User: What surface of the mycobacterial lipoprotein LpqH does this 88-residue minibinder cover?

Target: MVCSTNEGRFSIAVGDMLTGVIVGLEPDASAVHSAGLGTVDGVVLSFTEGAPGNNATATKTGNSYKISGTATGVDNAGQQVSKTFEVDATCP

Starting binder: MDMKELKKQAKEALEEGKETLKLAKEKGVSEVLVTQFEVAIKEFQSAAKQVEKADEDEDDQLYLQFFFFQNILTTNMQVIYAAAAAKS

Predicted starting complex, target first:
Amino acid sequence: MVCSTNEGRFSIAVGDMLTGVIVGLEPDASAVHSAGLGTVDGVVLSFTEGAPGNNATATKTGNSYKISGTATGVDNAGQQVSKTFEVDATCP
Amino acid sequence: MDMKELKKQAKEALEEGKETLKLAKEKGVSEVLVTQFEVAIKEFQSAAKQVEKADEDEDDQLYLQFFFFQNILTTNMQVIYAAAAAKS
Repeated sequence: MVCSTNEGRFSIAVGDMLTGVIVGLEPDASAVHSAGLGTVDGVVLSFTEGAPGNNATATKTGNSYKISGTATGVDNAGQQVSKTFEVDATCP
Repeated sequence: MDMKELKKQAKEALEEGKETLKLAKEKGVSEVLVTQFEVAIKEFQSAAKQVEKADEDEDDQLYLQFFFFQNILTTNMQVIYAAAAAKS
């Protein structure tokens, strides 16, 4: 679990760098801006604030974040799909 | 990895991103996926700009932000490649 802030940009990484999940959001959890969710059940998922059909919310309890929403990806057949996601993380 | 190598990686990743964006438009990849990729490129470009401004001293937060946005960029490139392959 790695949390990083630079120039007002806050990011959370869960898991390892190759298979992990990366989320960019506000440090107070007021908004979620982007997420690279990797491959989930053969679907490559990405969330981007402002993209059609993409939404996400986050809550912060102490140093713990729960991020959930709907992301867009492409399945094994190359078709665009929407899938819900949830990320639970605790910053050090 | 030192700052010189990060600056080189940033340039290479941005050029790959531009080429991938061109491919997506040529293959007719959906507007949603293209928009997501364009945002990822913009965000990574901002992170790369911070790396270019940095002194040679290592900054753990700067490295982490660079790799965070590089990972998001790479994920979106994978999405684009998969979508483009389906458009043959």

Expert: It covers a face of strands and their adjoining loops, rich in serine, threonine and glycine, with hydrophobic spots at Ile22, Val44 and Val74. The binder's second helix lies over target Thr48 and Thr72, while its third runs from target Ser4 past Ile22 to Val74. All structures and outcomes here are computed predictions, untested by experiment.

User: Is the candidate with binder substitutions L33Y and L62M going to bind worse than the starting design?

Expert: Yes, it is predicted to bind worse. Binder Leu33 rests against target Thr72 and Gln80, while Leu62 only grazes target Asn6. The candidate has no reliable placement, so its new contacts are unknown, and neither substitution can be blamed alone. The starting design remains the current lead.

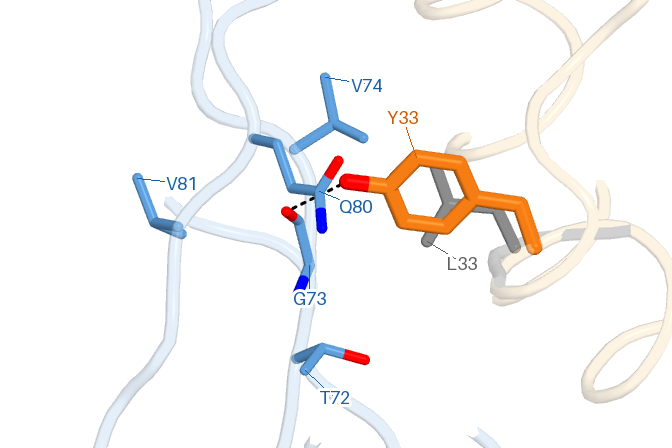
L33Y is shown with the old side chain in gray, the new one in orange, and target residues including Thr72, Val74 and Gln80 in blue. Each close-up shows one of several predicted models, with close polar atoms joined by dashes; some don't hold up in repeat predictions, and the text doesn't count them.

User: What would you expect Q78E to do to binding strength, if anything?

Expert: Probably nothing. Binder Gln78, on the third helix, only brushes target Val44, and glutamate does likewise. The added charge seems too peripheral to matter, and it is not kept.

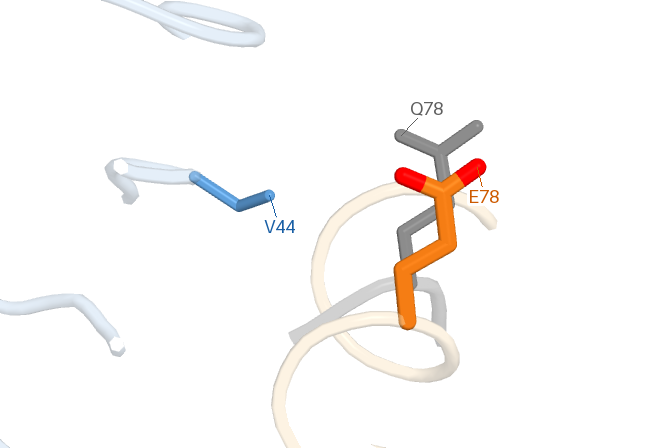
Q78E is shown beside target Val44.

User: Is it correct to say that L33A outperforms the current lead?

Expert: No, it is predicted to underperform and is dropped. Alanine removes most of the side chain that meets target Thr72 and Gln80, and the binder's position becomes uncertain. This substitution comes alone, so it suggests that leucine's nonpolar bulk helps seat the second helix.

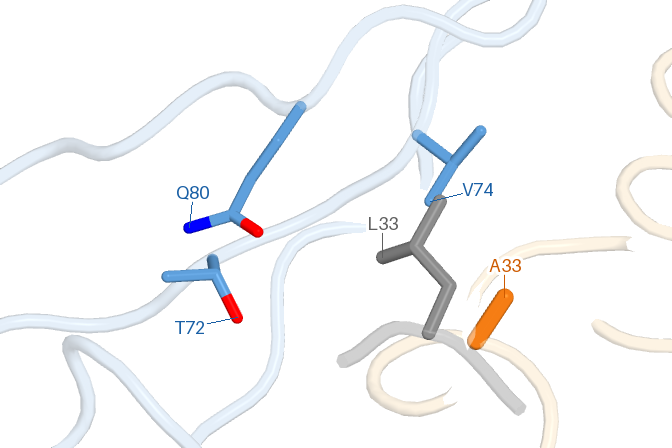
L33A is shown with target Thr72, Val74 and Gln80.

User: I'm worried V39T might wreck binding. Should I be?

Expert: No, it seems to leave predicted binding alone. Binder Val39, on the second helix, sits against target Thr48, and the similarly shaped threonine keeps that contact. Its hydroxyl brings no evident benefit, so valine stays.

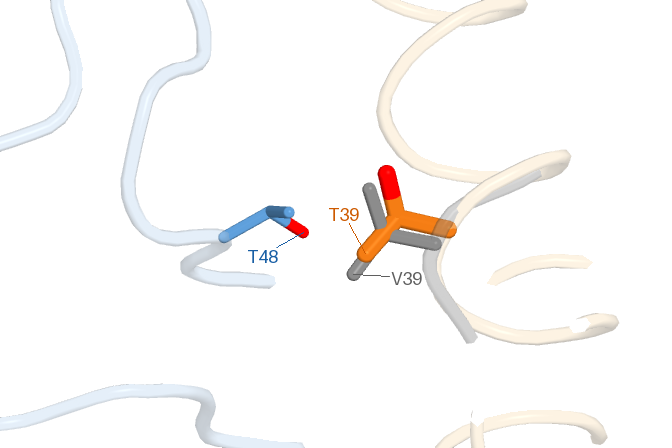
V39T is shown beside target Thr48.

User: Is the V32Y candidate going to bind the target worse?

Expert: Yes, the prediction is worse. Binder Val32, on the second helix, nestles against target Pro52 and Thr72. Tyrosine's ring may be too large for that space, though there is no dependable model of the new complex to confirm it. Valine is retained.

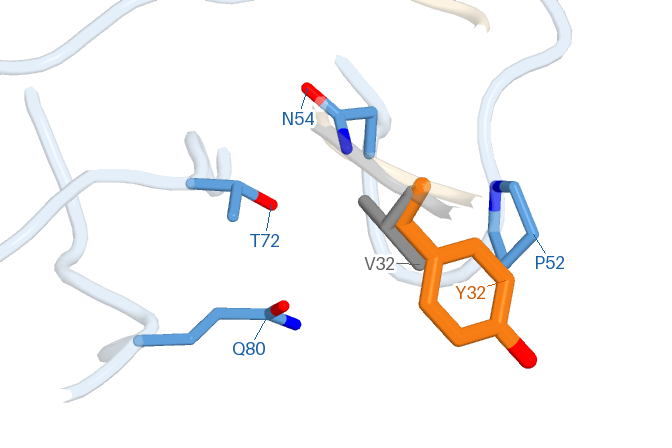
V32Y is laid onto the earlier design's pose, with target Pro52, Asn54, Thr72 and Gln80.

User: What effect, if any, would you expect from E43Q?

Expert: Probably none on predicted binding. Binder Glu43, on the second helix, lies against target Arg9 and hydrogen-bonds to Ser34, whereas glutamine only skims target His33 and Ser34. Either those interactions are dispensable or gains elsewhere, such as binder Leu64 meeting target Met17, compensate. Glutamate stays.

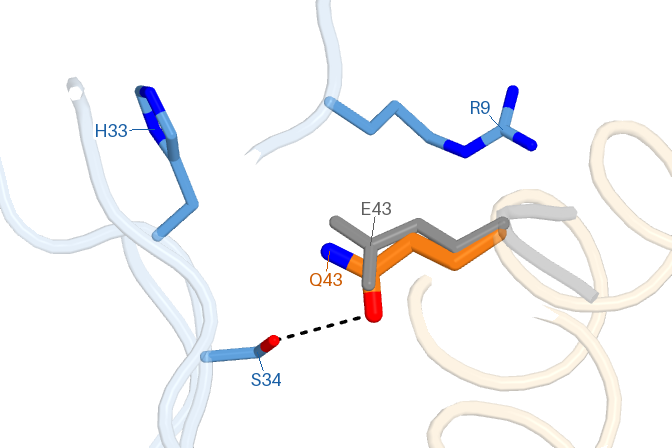
E43Q is shown with target Arg9, His33 and Ser34.

User: Would it be accurate to say Q36V binds better than the current lead?

Expert: No, it is predicted to bind worse and is discarded. Binder Gln36 reaches from the second helix to target Thr48 and Ala51, and hydrogen-bonds to Asn54, Thr72 and the Ser46 backbone. The valine candidate cannot be placed with confidence. A short, branched side chain plausibly lacks the reach to fill this site.

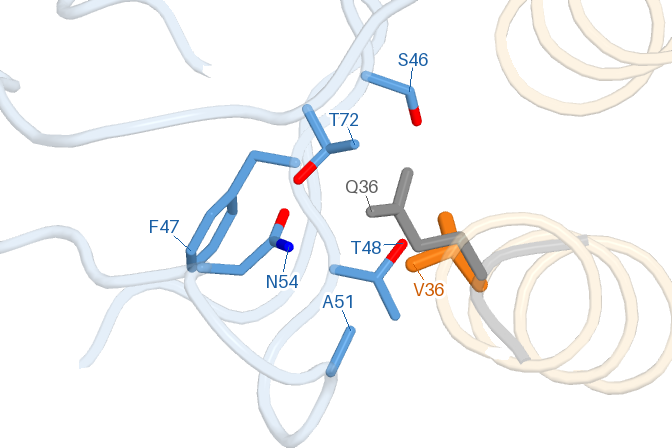
Q36V is laid onto the earlier design's pose, with target Ser46, Thr48, Ala51, Asn54 and Thr72.

User: Should I worry that Q78L will ruin binding?

Expert: No, modelled binding is about the same. Leucine, like glutamine and glutamate at this binder position, hardly reaches target Val44. Neither charge nor hydrophobicity appears to buy anything here, and the current lead stands.

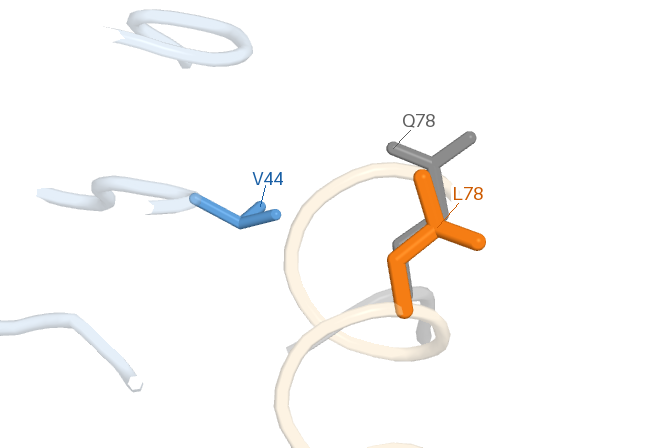
Q78L is shown beside target Val44.

User: Will the N71A candidate bind worse?

Expert: No, it is predicted to bind about equally. Binder Asn71, on the third helix, leans on target Ile22, while alanine makes only glancing contact with Ile22 and Met17. Asparagine apparently contributes little in this design, but alanine is no improvement and is not adopted.

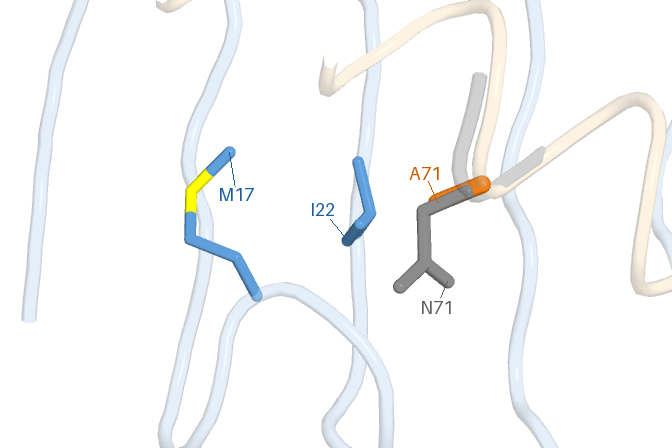
N71A is shown with target Met17 and Ile22.

User: How would you expect F67Y to change binding strength?

Expert: Probably not at all. Binder Phe67, on the third helix, just brushes target Met17, and tyrosine stays at the fringe of Met17 and Ile22. The added hydroxyl gains no hydrogen bond to the target, which may explain the tie. Phenylalanine remains.

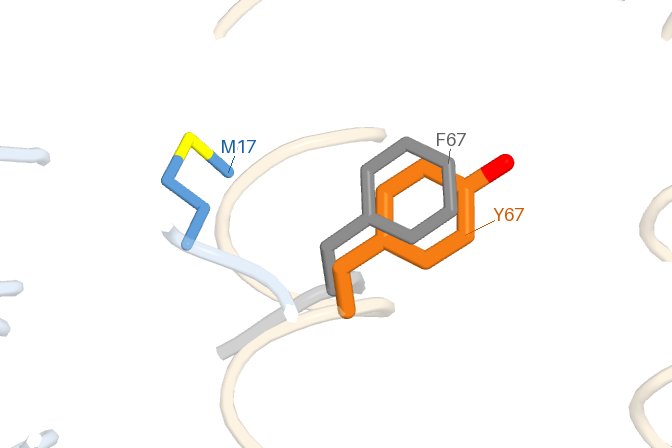
F67Y is shown beside target Met17.

User: Is it correct that V79A beats the current lead?

Expert: No, predicted performance is on par. Binder Val79, on the third helix, contacts target Val44. Alanine meets target Val74 instead, while binder Thr75 picks up Val44. That rearrangement may offset the smaller side chain, and the substitution is not carried forward.

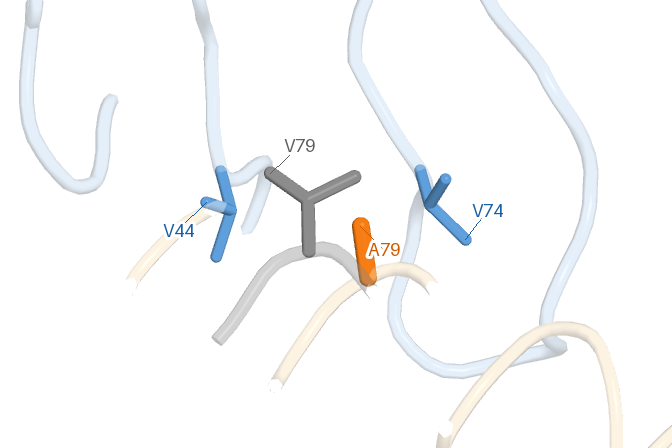
V79A is shown with target Val44 and Val74.

User: I'm concerned that L64H with N71S might wreck binding. Should I be?

Expert: No, the pair is expected to leave it much the same. In the binder, Leu64 rests on target Val2, whereas His64 only skims Ser4 and Met17. Binder Ser71 keeps the contact with target Ile22 and adds a hydrogen bond to the Met17 backbone. Gains and losses may cancel, and neither substitution is kept.

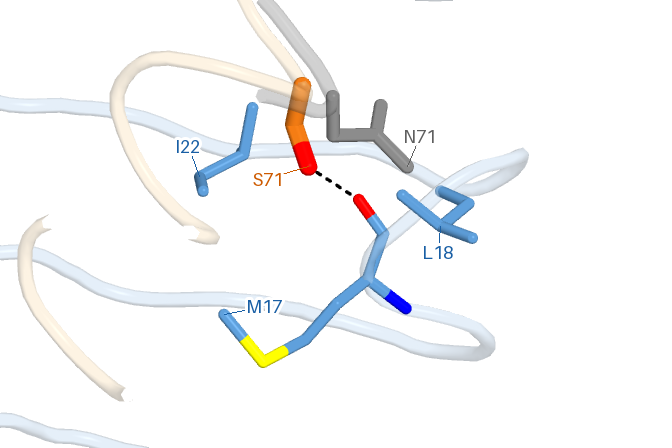
N71S is shown with target Met17, Leu18 and Ile22.

User: Is A82R going to bind the target worse?

Expert: No, it is predicted to bind better. Binder Ala82, late in the third helix, touches only target Val74. Arginine lies along target Val44 and Val74, and hydrogen-bonds to Asn76 and the backbones of Gly42 and Val74. Its hydrocarbon stem likely suits the valines while its tip reaches polar groups beyond them. Binder Gln36 loses its bond to the target Ser46 backbone, but this candidate becomes the current lead.

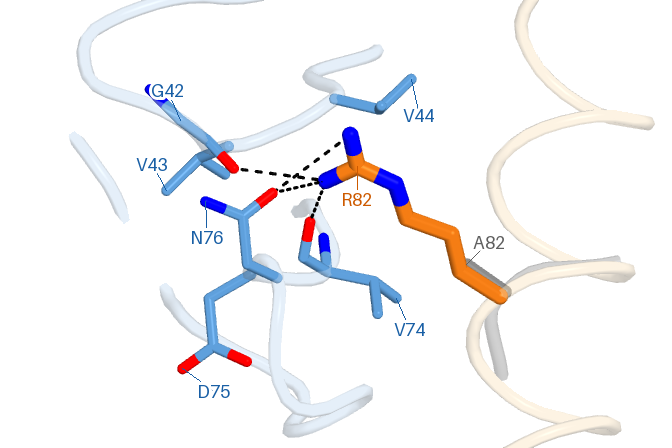
A82R is shown with target Gly42, Val44, Val74 and Asn76.

User: What would you expect Q36M to do to binding, if anything?

Expert: Probably strengthen it, and by a large predicted margin. Methionine gives up binder Gln36's hydrogen bonds to target Asn54 and Thr72, yet fits against both, keeps Thr48 and Ala51, and adds Ser46 and Phe47. Since valine fares worse here, hydrophobicity alone seems insufficient, and the site appears to favor a long, flexible, nonpolar chain. Met36 joins Arg82 in the current lead.

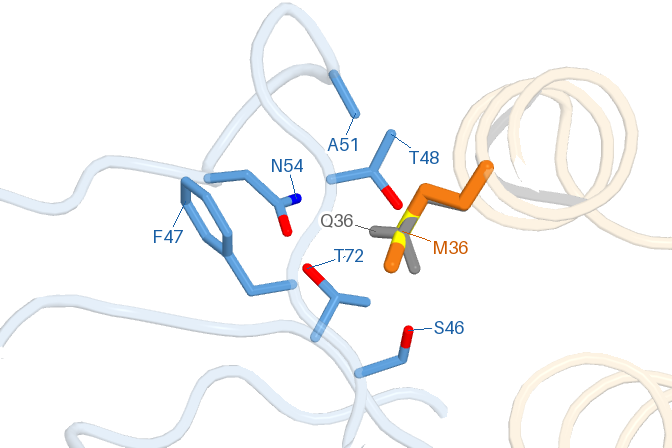
Q36M is shown with target Ser46, Phe47, Thr48, Ala51, Asn54 and Thr72.

User: Is it correct to say that V79M outperforms the current lead?

Expert: Yes, it is predicted to. In the current lead, binder Val79 contacts target Val44 and Val74. Methionine keeps both and extends to Ser46 and Thr72. With alanine neutral in the earlier design, the gain plausibly comes from covering surface that the shorter side chains miss. Met79 is carried forward.

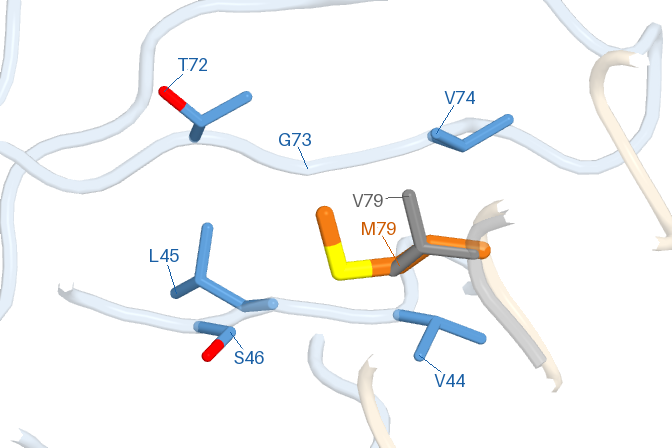
V79M is shown with target Val44, Ser46, Thr72 and Val74.

User: Should I be worried about Q61D and F69D together spoiling binding?

Expert: No, they are expected to enhance it. Both sit on the third helix. Binder Phe69 lies against target Arg9, and aspartate turns that contact into a salt bridge. Binder Asp61 hydrogen-bonds to target Ser4 as glutamine does, but rests against Thr5 instead of bonding to its backbone. Charge pairing is an appealing explanation, though neither substitution is tested alone. Both enter the current lead.

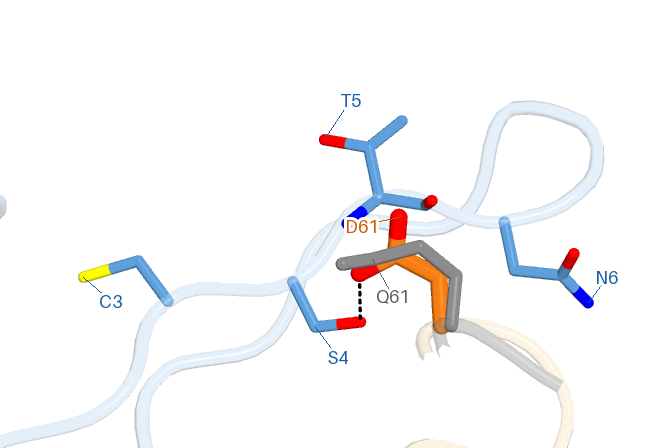
Q61D is shown with target Cys3, Ser4, Thr5 and Asn6.

User: Is the candidate with I41L, F68H, N71R and T75L going to bind worse?

Expert: No, its predicted binding is better. On the third helix, binder Phe68 covers a partly polar patch including target Ser11 and Ile22. Histidine stays against those residues and adds hydrogen bonds to Ser11 and Ser34.

Binder Asn71 by now bonds to the target backbone at Met17, Leu18 and Gly20. Arginine bonds to it at Leu18, Thr19 and Gly20, and lies along that loop and Ile22. Binder Thr75 scarcely reaches the target, whereas leucine settles onto Gly36, Gly38 and Val44, where the glycines plausibly leave room for it.

Binder position 41, on the second helix, has no lasting target contact with either side chain. The substitutions are kept as a set, and none can be credited individually.

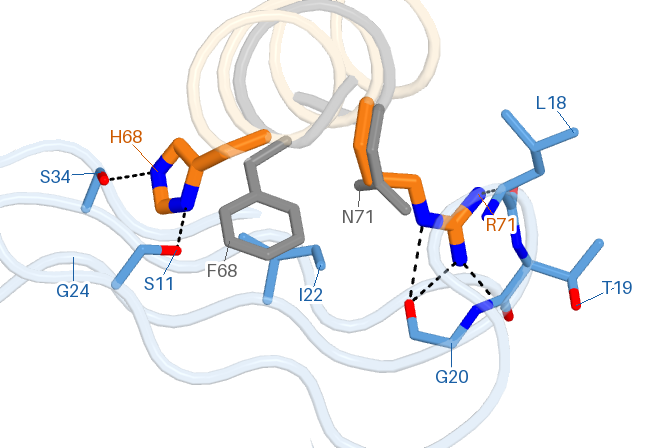
N71R and F68H are shown with target Ser11, Leu18, Thr19, Gly20, Ile22 and Ser34.

User: Which design comes out best overall?

Expert: That last candidate, which carries Q36M, I41L, Q61D, F68H, F69D, N71R, T75L, V79M and A82R. It is predicted to bind far better than the start, and its interface is modelled with confidence.

Final binder: MDMKELKKQAKEALEEGKETLKLAKEKGVSEVLVTMFEVALKEFQSAAKQVEKADEDEDDDLYLQFFHDQRILTLNMQMIYRAAAAKS

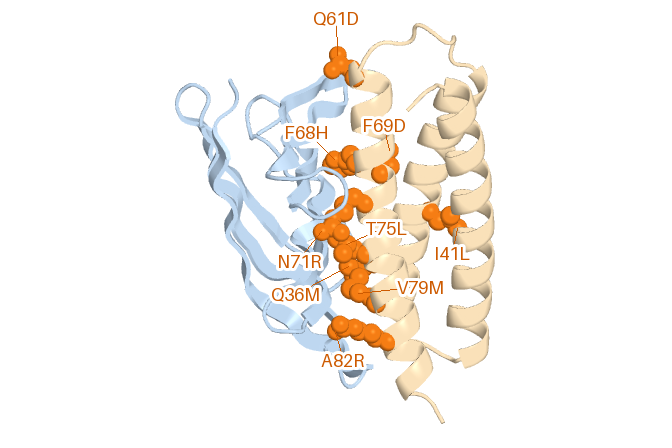
The whole final complex is shown with the target in pale blue, the binder in pale orange, and side chains that differ from the start as orange spheres.

User: What does this target want from a binder?

Expert: The predictions favor long side chains that reach across its small surface residues. The clearest cases are binder Met36 by target Thr48 and Thr72, and binder Met79 and Arg82 over target Val44 and Val74, with the arginine also bonding to backbone. Modest nonpolar residues, binder Val32 and Leu33, appear to seat the second helix.

With less certainty, because they arrive in groups, the predictions favor binder Asp69 opposite target Arg9, His68 at the target's serines, Arg71 along the loop around target Thr19, and Leu75 over the glycines.

They argue against tyrosine at binder position 32, alanine or possibly tyrosine at 33, and a short, branched residue like valine at 36. The substitutions tried at binder positions 39, 43, 67 and 78 make little predicted difference.